Fitting a nanobody to a Croceibacter atlanticus protein

How does a binder grip a site made largely of loops, where small polar residues are mixed with acidic and aromatic ones? It has to cover greasy surfaces while replacing the hydrogen bonds that polar groups otherwise make with water. Here a nanobody (VHH) faces that problem on the secretion system C-terminal sorting domain-containing protein of Croceibacter atlanticus. All structures and outcomes are computed predictions, and real binding may differ.

Target sequence: MKTLIILFFLLTTLYYAQAQDSQLLDKEWTLDHITLDNLNYYPPFENGEGSDSQIEFYDSEVSELVVVFCSFISVVYEFSSTSSEFTTIGSWGGSTNQCFNEDNQNYEGMYYNDFWLTHNDTSNNTFSYNIVTGDDGTMMLTITNENGDQAFYNSAALGVEDNAGQQITIFPNPAEDVFHIINEMPSSISSLTIYNIKGKRILQKDNISKNEIIDVSSLPSGLYLVDVNNTEGHREVIKLVKR

Starting nanobody: EVQLQASGGGLVQAGGSLRLSCAASGRTSSFDIMAWFRQAPGKEREFVTAIFWLLGKTSYTDSVKGRFTISRDNAKNTVYLEMNSLKPEDTAVYYCATKVAEPERTGPPVPGPIYWGQGTQVTVSS

In silico complex, binder last:
């Protein structure tokens, strides 16, 4: 009886930790605001610019966190096995582009530099997180940095589909050495471009044949973005996990 | 250096539709954001919409949300603005703009240069 109760409690603890991790993964978490030194800072979103700013946690052989406003920053991370925490590993990458509006630029700088990039690039940072699901199924994510500052995010209610039914995908994904395009549209693929998460173009191919194999064996393991266009102007951006 | 060519403007009645194009040439492989701005007579140039190239995220000023759609054709280095349910207050010169990404940075993002296209006139009659 006591042994079964202890084992049941241990199993529910492990399940809870895994459920928290799985709720973070492969979701778009939209920024609501940050708190720095107990003061709230709301994105101005002047003229709507940056209003769909998001973070996404990708889980692959190399797990990557992508933080988007008008530009992006990214880092390798690892989840804690025993707590609702993750730790950044190594240096952040990102782009130098910023918002067109100056107020949005200033907020982006504060969001990146004062919340996310609180150390120099040679130190790992540990963040804690908490997810609360509201009565309507809307999820709220709070991330706390090592200074005790917080960032607050929302996601769509559970069971809400925001996947617009991609008609061009890739397989296999994750990929080891190669992938091919699965094109559900009648028009042929006019271009394929692979970018790393820092925005650097890694590979460009034009006029992709129906069964063409895309060789990615030379790419380091990690997350990539595959930008595919067909001859009719249809565009898909597909997240590729390279093992 | 990037060169931007906007086209597709014209005269249309209220409730009508237009499609603007902005073709990019030159150093186009690195830009992160493409945007449309507009300037009505006697007013300052204002933001209309933008598309973040790699993730496909879009933003819109409130007055055009639900009526305007920005899209991009990577193979043609062209950005489109589909304008529906046009109103007289949409009358303006429309400009496309871009920022060019700087690859390989450490530390915080810094502002990059803005490249502007020539404007195209949109006139919406009542």
């Amino acid at each position: 009886m006591k042994t079964l109760i202890i084992l049941f409690f241990l199993l529910t603890t492990l399940y809870y930790a895994q459920a928290q991790d799985s709720q973070l993964l492969d979701k778009e978490w939209t920024l609501d605001h940050i708190t720095l030194d107990n003061l709230n800072y709301y994105p101005p979103f002047e003229n709507g610019e940056g209003s769909d700013s998001q973070i996404e946690f990708y889980d692959s052989e190399v797990s990557e966190l992508v933080v988007v406003f008008c530009s992006f920053i990214s880092v390798v991370y690892e989840f804690s096995s025993t707590s609702s925490e993750f730790t950044t590993i190594g240096s952040w990458g990102g782009s130098t582009n910023q918002c067109f509006n100056e107020d949005n630029q200033n907020y982006e700088g504060m969001y990146y530099n004062d919340f996310w990039l609180t150390h120099n690039d040679t130190s790992n940072n540990t963040f804690s997180y908490n997810i609360v699901t509201g009565d309507d199924g809307t999820m709220m994510l709070t991330i706390t940095n090592e200074n005790g500052d917080q960032a607050f995010y929302n996601s769509a209610a559970l069971g809400v589909e925001d996947n617009a039914g991609q008609q061009i995908t890739i397989f296999p994904n994750p990929a080891e050495d190669v992938f091919h395009i699965i094109n559900e549209m009648p028009s042929s693929i006019s271009s394929l471009t692979i970018y790393n998460i820092k925005g650097k173009r890694i590979l460009q191919k034009d006029n992709i044949s129906k069964n063409e194999i895309i060789d990615v064996s030379s790419l380091p393991s990690g997350l990539y973005l595959v930008d595919v266009n067909n001859t009719e102007g249809h565009r898909e951006v597909i997240k590729l996990v390279k093992r | 250096e990037v060169q931007l060519q906007a086209s597709g403007g014209g005269l249309v009645q209220a409730g009508g539709s237009l499609r603007l194009s902005c073709a990019a040439s030159g150093r186009t492989s690195s830009f992160d954001i493409m945007a449309w701005f507009r300037q009505a007579p006697g007013k300052e140039r204002e933001f209309v919409t933008a598309i973040f190239w790699l993730l496909g995220k879009t933003s819109y000023t409130d007055s055009v949300k639900g009526r305007f759609t920005i899209s991009r054709d990577n193979a043609k280095n062209t950005v489109y603005l589909e304008m529906n349910s046009l109103k007289p207050e949409d009358t303006a010169v429309y400009y496309c703009a871009t920022k060019v990404a700087e690859p390989e940075r450490t530390g915080p993002p810094v502002p990059g240069p803005i490249y502007w296209g020539q404007g195209t006139q949109v006139t919406v009659s009542s």

Numbering runs sequentially along each chain, without an antibody scheme. Every change is in the binder, whose binding loops are CDR1, CDR2 and CDR3. Each mutant is built from and compared with the current lead, the best design so far.

1. Q: What happens with aspartate in place of Leu54 and lysine in place of Thr58 in CDR2, plus serine in place of Pro108 in CDR3? A: Predicted binding is essentially unchanged, and the starting design remains the current lead. The pose shifts, and positions 54 and 108 give up their packing against target Leu225 and Asn113. A new salt bridge from Lys58 to target Glu184, with framework contacts around target Phe171, may offset those losses.

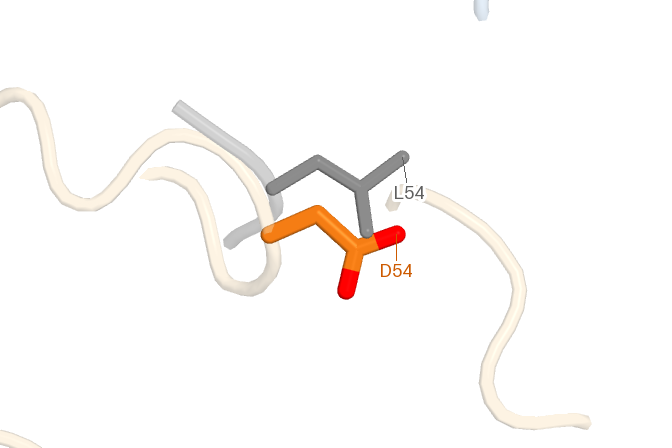
Aspartate in place of Leu54, with the old binder laid onto the new pose; close-ups show old side chains gray, new ones orange and target residues blue, though none is near enough here. Each close-up shows one of several predicted models, with close polar atoms joined by dashes; the text goes by what most predictions agree on, which may be fewer bonds.

2. Q: What about histidine in place of Leu54 alone? A: Predicted affinity falls. Leucine rests against target Leu225, whereas the mutant cannot be placed reliably on the target. The more polar histidine may suit that greasy neighbour poorly, a cost that the aspartate mutant perhaps recovers through its other changes.

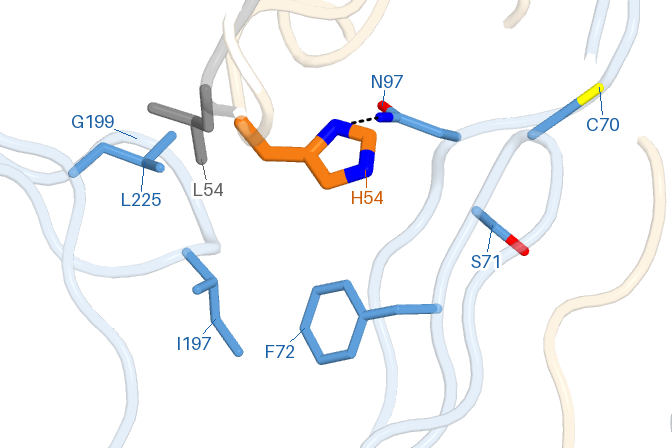
Histidine in place of Leu54, with target Phe72, Ile197 and Leu225.

3. Q: How does the binder fare with leucine in place of Ala35 in CDR1, plus leucine in place of Ala97 and serine in place of Glu102 in CDR3? A: It comes out behind in the prediction. In the current lead, both alanines touch target Phe100 and Glu102 meets target Thr96. The mutant has no dependable pose. Larger side chains may crowd the phenylalanine ring, though no change is tested alone.

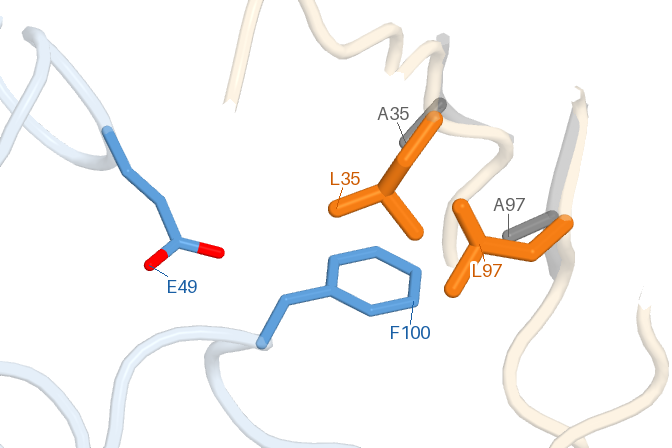
Leucines in place of Ala35 and Ala97, laid onto the earlier pose, with target Glu49 and Phe100.

4. Q: What follows from isoleucine in place of Ala101 and threonine in place of Ile114, both in CDR3? A: A predicted loss, with no convincing complex. Ala101 only grazes target Thr96 and Asn97, while Ile114 lies against target Phe100. Threonine would offer that ring less nonpolar surface, but added bulk at 101 could also be responsible.

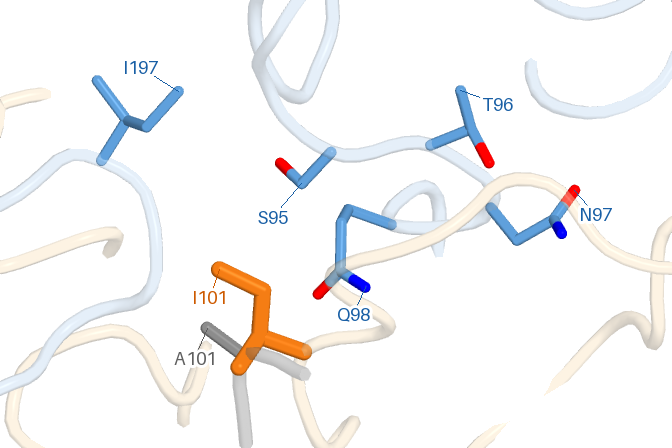
Isoleucine in place of Ala101, with target Thr96, Asn97 and Gln98.

5. Q: What if CDR3 carries asparagine in place of Ala97, histidine in place of Lys99 and serine in place of Pro111? A: Predicted binding is reduced, and the pose becomes uncertain. Binder Lys99 runs along target Asn97, Gln98 and Phe100 and hydrogen-bonds to that loop's backbone, which a shorter histidine may not reach. The other changes could contribute, since Ala97 touches target Phe100 and Pro111 brushes target Gln98 and Gln105.

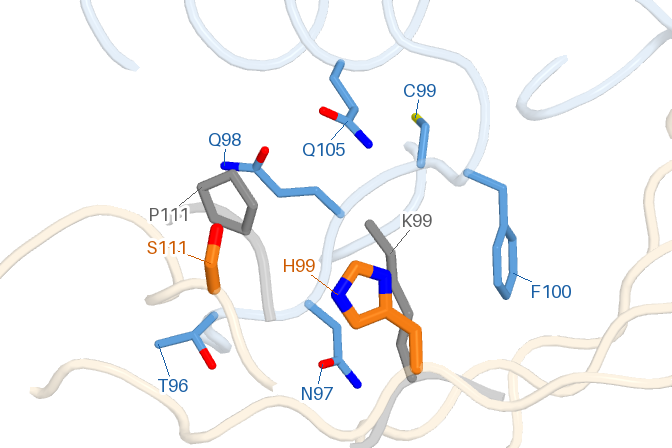
Histidine in place of Lys99 and serine in place of Pro111, laid onto the earlier pose, with target Gln98, Phe100 and Gln105.

6. Q: What is the effect of leucine in place of Trp53 in CDR2 and valine in place of Pro109 in CDR3? A: Predicted affinity rises, and this mutant becomes the current lead. In a shifted pose, position 53 loses its hydrogen bond to target Tyr195. Val109 keeps proline's contact with target Thr96 and Tyr112, trading target Gln98 for packing on Asn97 and a backbone hydrogen bond to Asn113. Binder Ser30 now meets target Tyr195, and binder Phe31 meets target Gly94 and Ser95. Unlike proline, valine has a backbone NH and may let the loop settle differently, but either change could drive the gain.

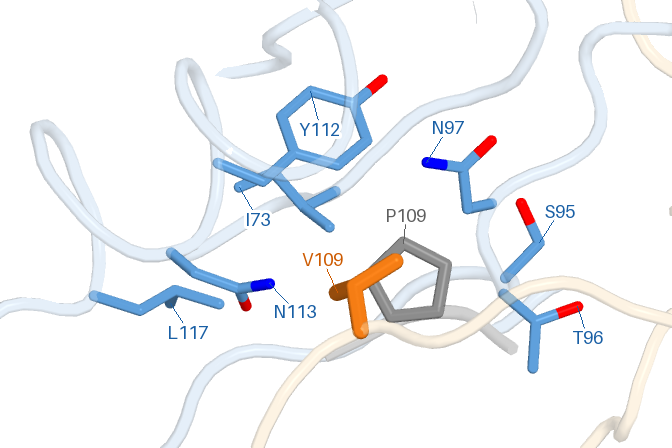
Valine in place of Pro109, with target Thr96, Asn97, Tyr112 and Asn113.

7. Q: What about alanine in place of Gly112 in CDR3? A: It comes out ahead in the prediction and is carried forward. Both residues make the same backbone hydrogen bond with target Asn97, while binder Glu102 loses a hydrogen bond to target Thr96 and binder Arg105 leaves target Leu117. The contacts do not explain the gain; alanine may stiffen the loop in a useful shape.

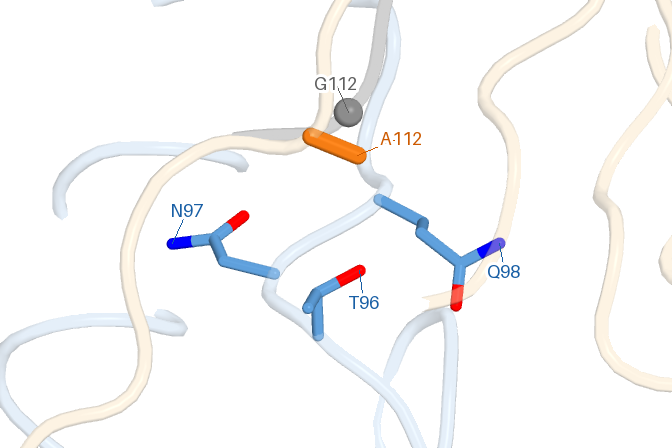
Alanine in place of Gly112, with target Thr96, Asn97 and Gln98.

8. Q: What happens with asparagine in place of Phe52 in CDR2, plus serines in place of Ala101 and Gly107 in CDR3? A: The result is a predicted loss. Position 52 exchanges packing on target Ser71 and Phe72 for a hydrogen bond to the backbone of target Cys70. The serines, like their predecessors, only skim the target. Hydrogen bonds from binder Phe31 to target Gln98 and binder Arg105 to target Trp92 disappear. No single change can be blamed.

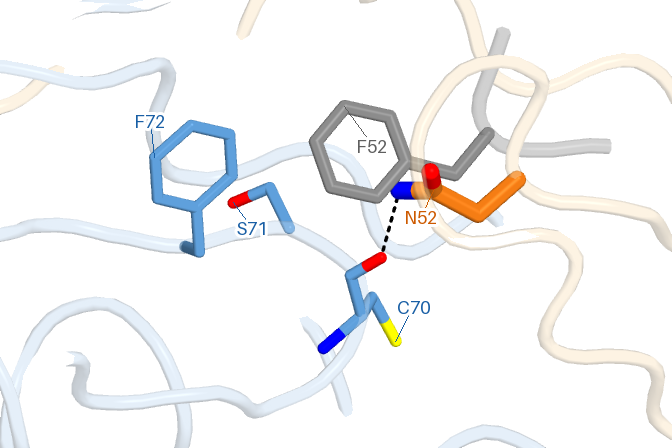
Asparagine in place of Phe52, with target Cys70, Ser71 and Phe72.

9. Q: How does isoleucine in place of Thr106 in CDR3 fare? A: Predicted affinity falls. Threonine has no lasting target contact, and isoleucine merely grazes target Asp121, an unlikely partner for a hydrocarbon. Binder Phe31 and Arg105 again lose their hydrogen bonds, so the effect may be indirect, through loop shape.

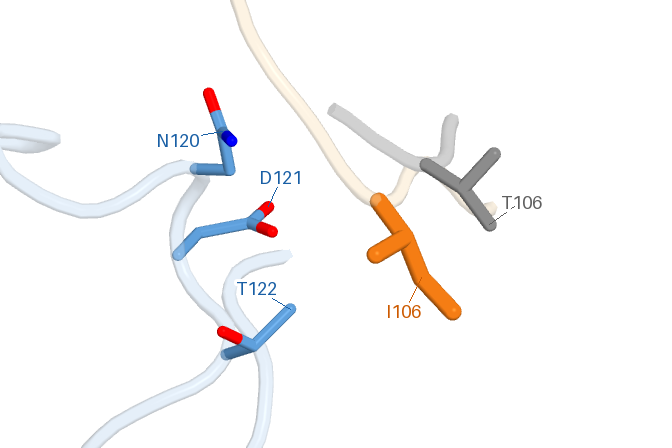
Isoleucine in place of Thr106, with target Asn120, Asp121 and Thr122.

10. Q: What does threonine in place of Lys57 in CDR2 do? A: It reduces predicted binding. Lysine lies against target Asp52 and hydrogen-bonds to its backbone; threonine keeps only the packing. Binder Phe52 also parts from target Phe72. A long, positive side chain probably suits this acidic loop better.

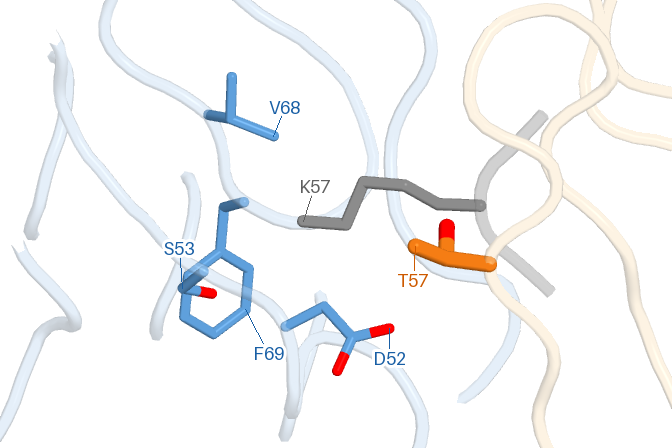
Threonine in place of Lys57, with target Asp52 and Ser53.

11. Q: And isoleucine in place of Leu55, also in CDR2? A: This mutant comes out behind in the prediction. Leucine sits against target Val68, which isoleucine scarcely reaches, and the binder's framework residues Phe47 and Tyr60 lose contacts with target Phe100 and Asn47, respectively. The two side chains are isomers, so shape seems to matter here beyond greasiness.

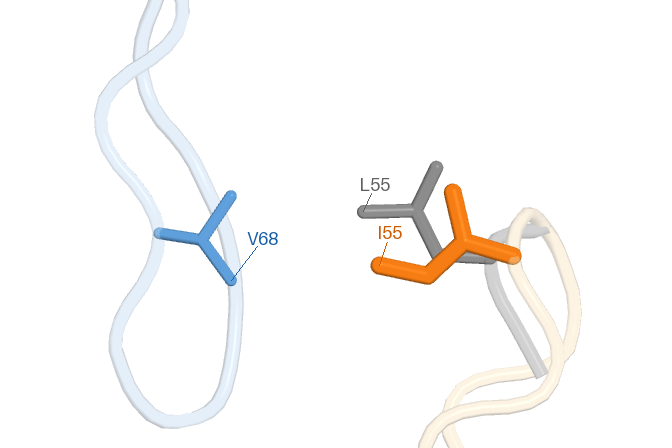
Isoleucine in place of Leu55, with target Val68 and the old binder laid onto the new pose.

12. Q: What follows from aspartate in place of Phe31 in CDR1 and glutamine in place of Val109 in CDR3? A: A large predicted loss. Phe31 contacts target Phe72, Ser95, Lys198 and Gly199, whereas aspartate only brushes Lys198. Gln109 touches target Asn113 but lacks valine's packing against Thr96, Asn97 and Tyr112. Both changes replace well-seated nonpolar groups with polar ones, and both may contribute.

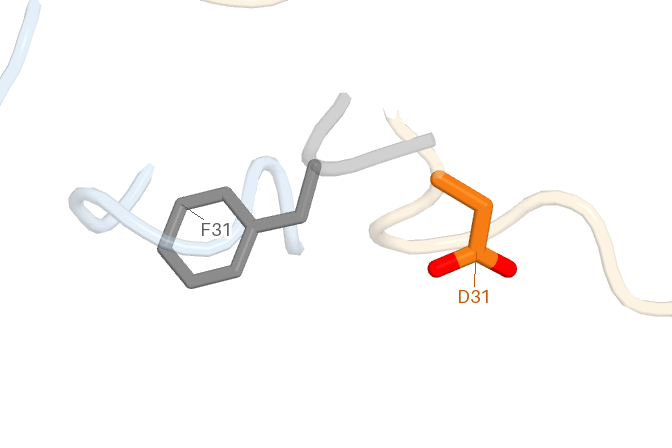
Aspartate in place of Phe31, with the old binder laid onto the new pose and no target residue near enough to draw.

13. Q: What if the binder has glutamine in place of Leu55 in CDR2 and alanine in place of Val109 in CDR3? A: Predicted affinity falls sharply, and no trustworthy pose emerges. Glutamine is probably a poorer partner than leucine for target Val68, and alanine may be too small to fill valine's space beside target Thr96 and Tyr112. Their effects cannot be separated.

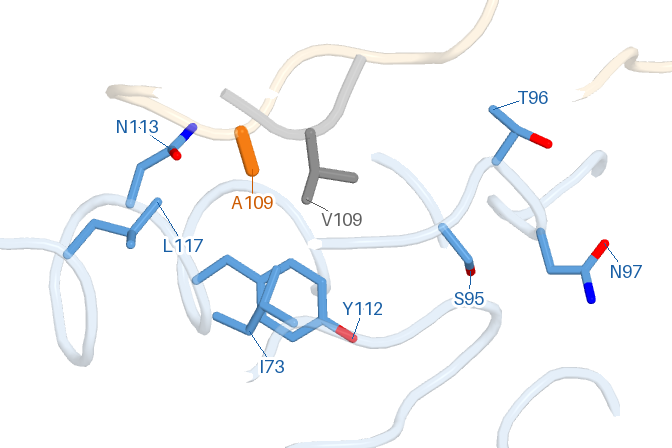
Alanine in place of Val109, with target Thr96, Asn97 and Tyr112.

14. Q: What comes of tyrosine in place of Phe31 in CDR1, with methionine in place of Glu102 and tyrosine in place of Ile114 in CDR3? A: Predicted binding is greatly reduced. The original residues touch target Phe72, Thr96 and Phe100, respectively. An added hydroxyl at 31 or a bulky ring at 114 may not fit, but without a reliable pose this is conjecture.

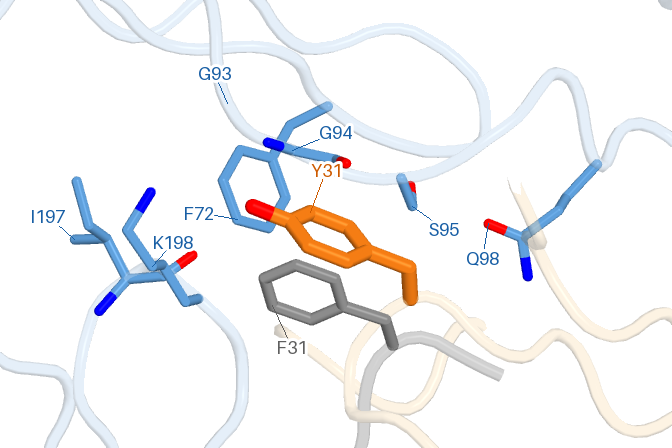
Tyrosine in place of Phe31, laid onto the earlier pose, with target Phe72, Ser95 and Lys198.

15. Q: What about arginine in place of Ile33 in CDR1, with isoleucine in place of Lys99 and proline in place of Val109 in CDR3? A: The mutant comes out far behind in the prediction. The pose shifts, and Arg33 gains a salt bridge to target Glu49. Ile99 still touches target Gln98 and Phe100 but lacks lysine's hydrogen bonds to Gln98, Cys99 and Gln105, while Pro109 lacks the backbone bond to target Asn113. The new charge pair apparently cannot make up for these losses.

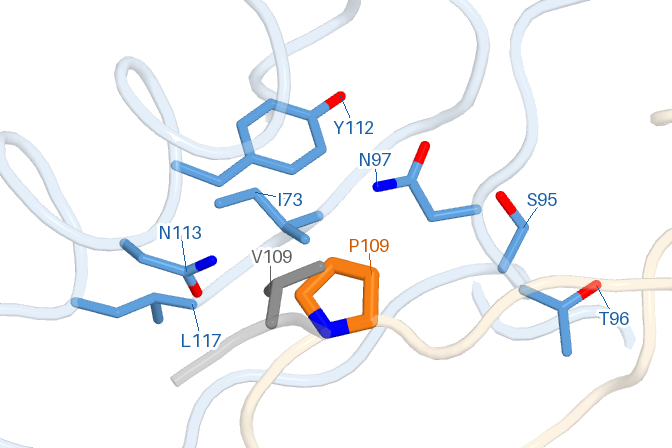
Proline in place of Val109, with target Ile73, Asn97, Tyr112 and Asn113.

16. Q: What happens with alanine in place of Ile33 in CDR1, plus asparagine in place of Phe52 and phenylalanine in place of Leu54 in CDR2? A: Predicted binding is improved, and all three changes enter the current lead. Ala33 keeps contact with target Gln98 and Phe100 but leaves Cys70, whose backbone now hydrogen-bonds to binder Asn52. Phe54 stays on target Leu225 and exchanges Tyr195 for Phe72. Asn52 also appears in the losing mutant 8, so context seems to matter: here Phe54 may take over the covering of target Phe72 from the old ring at 52. No change earns the credit alone.

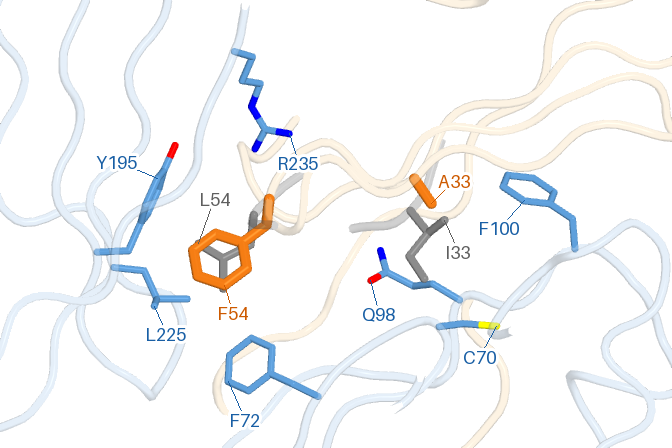
Phenylalanine in place of Leu54 and alanine in place of Ile33, with target Cys70, Phe72, Phe100 and Leu225.

17. Q: What is the effect of asparagine in place of Ser30 and proline in place of Ala35 in CDR1, plus tyrosine in place of Ala97 in CDR3? A: Predicted affinity falls steeply, leaving no credible pose. Ser30 hydrogen-bonds to target Tyr195, while Ala35 touches target Phe100 and Ala97 lies just beside it. Asparagine may disturb the hydrogen bond, proline may distort the backbone, or tyrosine may crowd the target's ring.

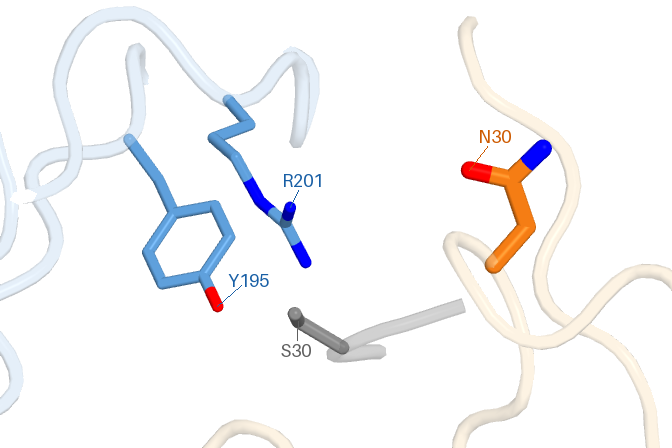
Asparagine in place of Ser30, laid onto the earlier pose, with target Tyr195 and Arg201.

The best design overall is mutant 16, which comes out far ahead of the start in the prediction and has a confidently modelled interface. It carries Leu53 and Val109 from mutant 6, Ala112 from mutant 7, and its own Ala33, Asn52 and Phe54.

Final nanobody: EVQLQASGGGLVQAGGSLRLSCAASGRTSSFDAMAWFRQAPGKEREFVTAINLFLGKTSYTDSVKGRFTISRDNAKNTVYLEMNSLKPEDTAVYYCATKVAEPERTGPVVPAPIYWGQGTQVTVSS

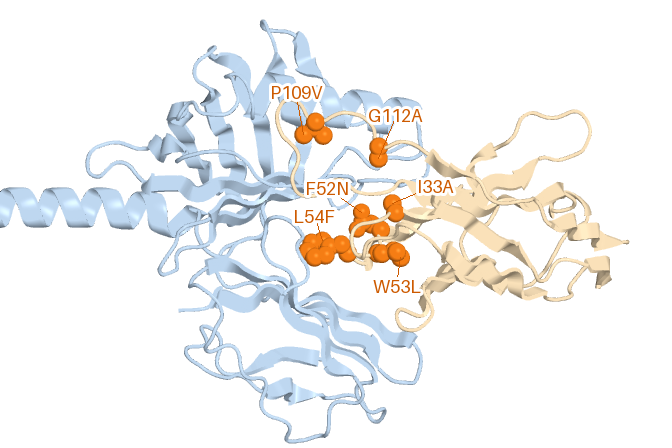
The final complex, with the target pale blue, the binder pale orange and side chains that differ from the start as orange spheres.

What does this target want from a binder? The predictions favor a nonpolar pocket for target Phe100, lined by binder alanines at 33, 35 and 50 together with Phe37, Phe47 and Ile114. They favor hydrogen bonds along the same target loop, from the long side chain of binder Lys99 and the backbone at 110 and 112, with alanine preferred to glycine at 112. Valine at 109 fits against target Thr96 and Tyr112. Phenylalanines at 31 and 54 cover target Phe72, and in that setting binder Asn52 can bond to the backbone of target Cys70. Leucine at 55, lysine at 57 facing target Asp52, and a small hydroxyl group at 30 facing target Tyr195 support this core.

The predictions disfavor histidine at 54, isoleucine at 55 or 106, and threonine at 57. With less certainty, because the changes come in groups, they also argue against bulk at 35 and 97 and against replacing binder Phe31, Lys99, Val109 or Ile114.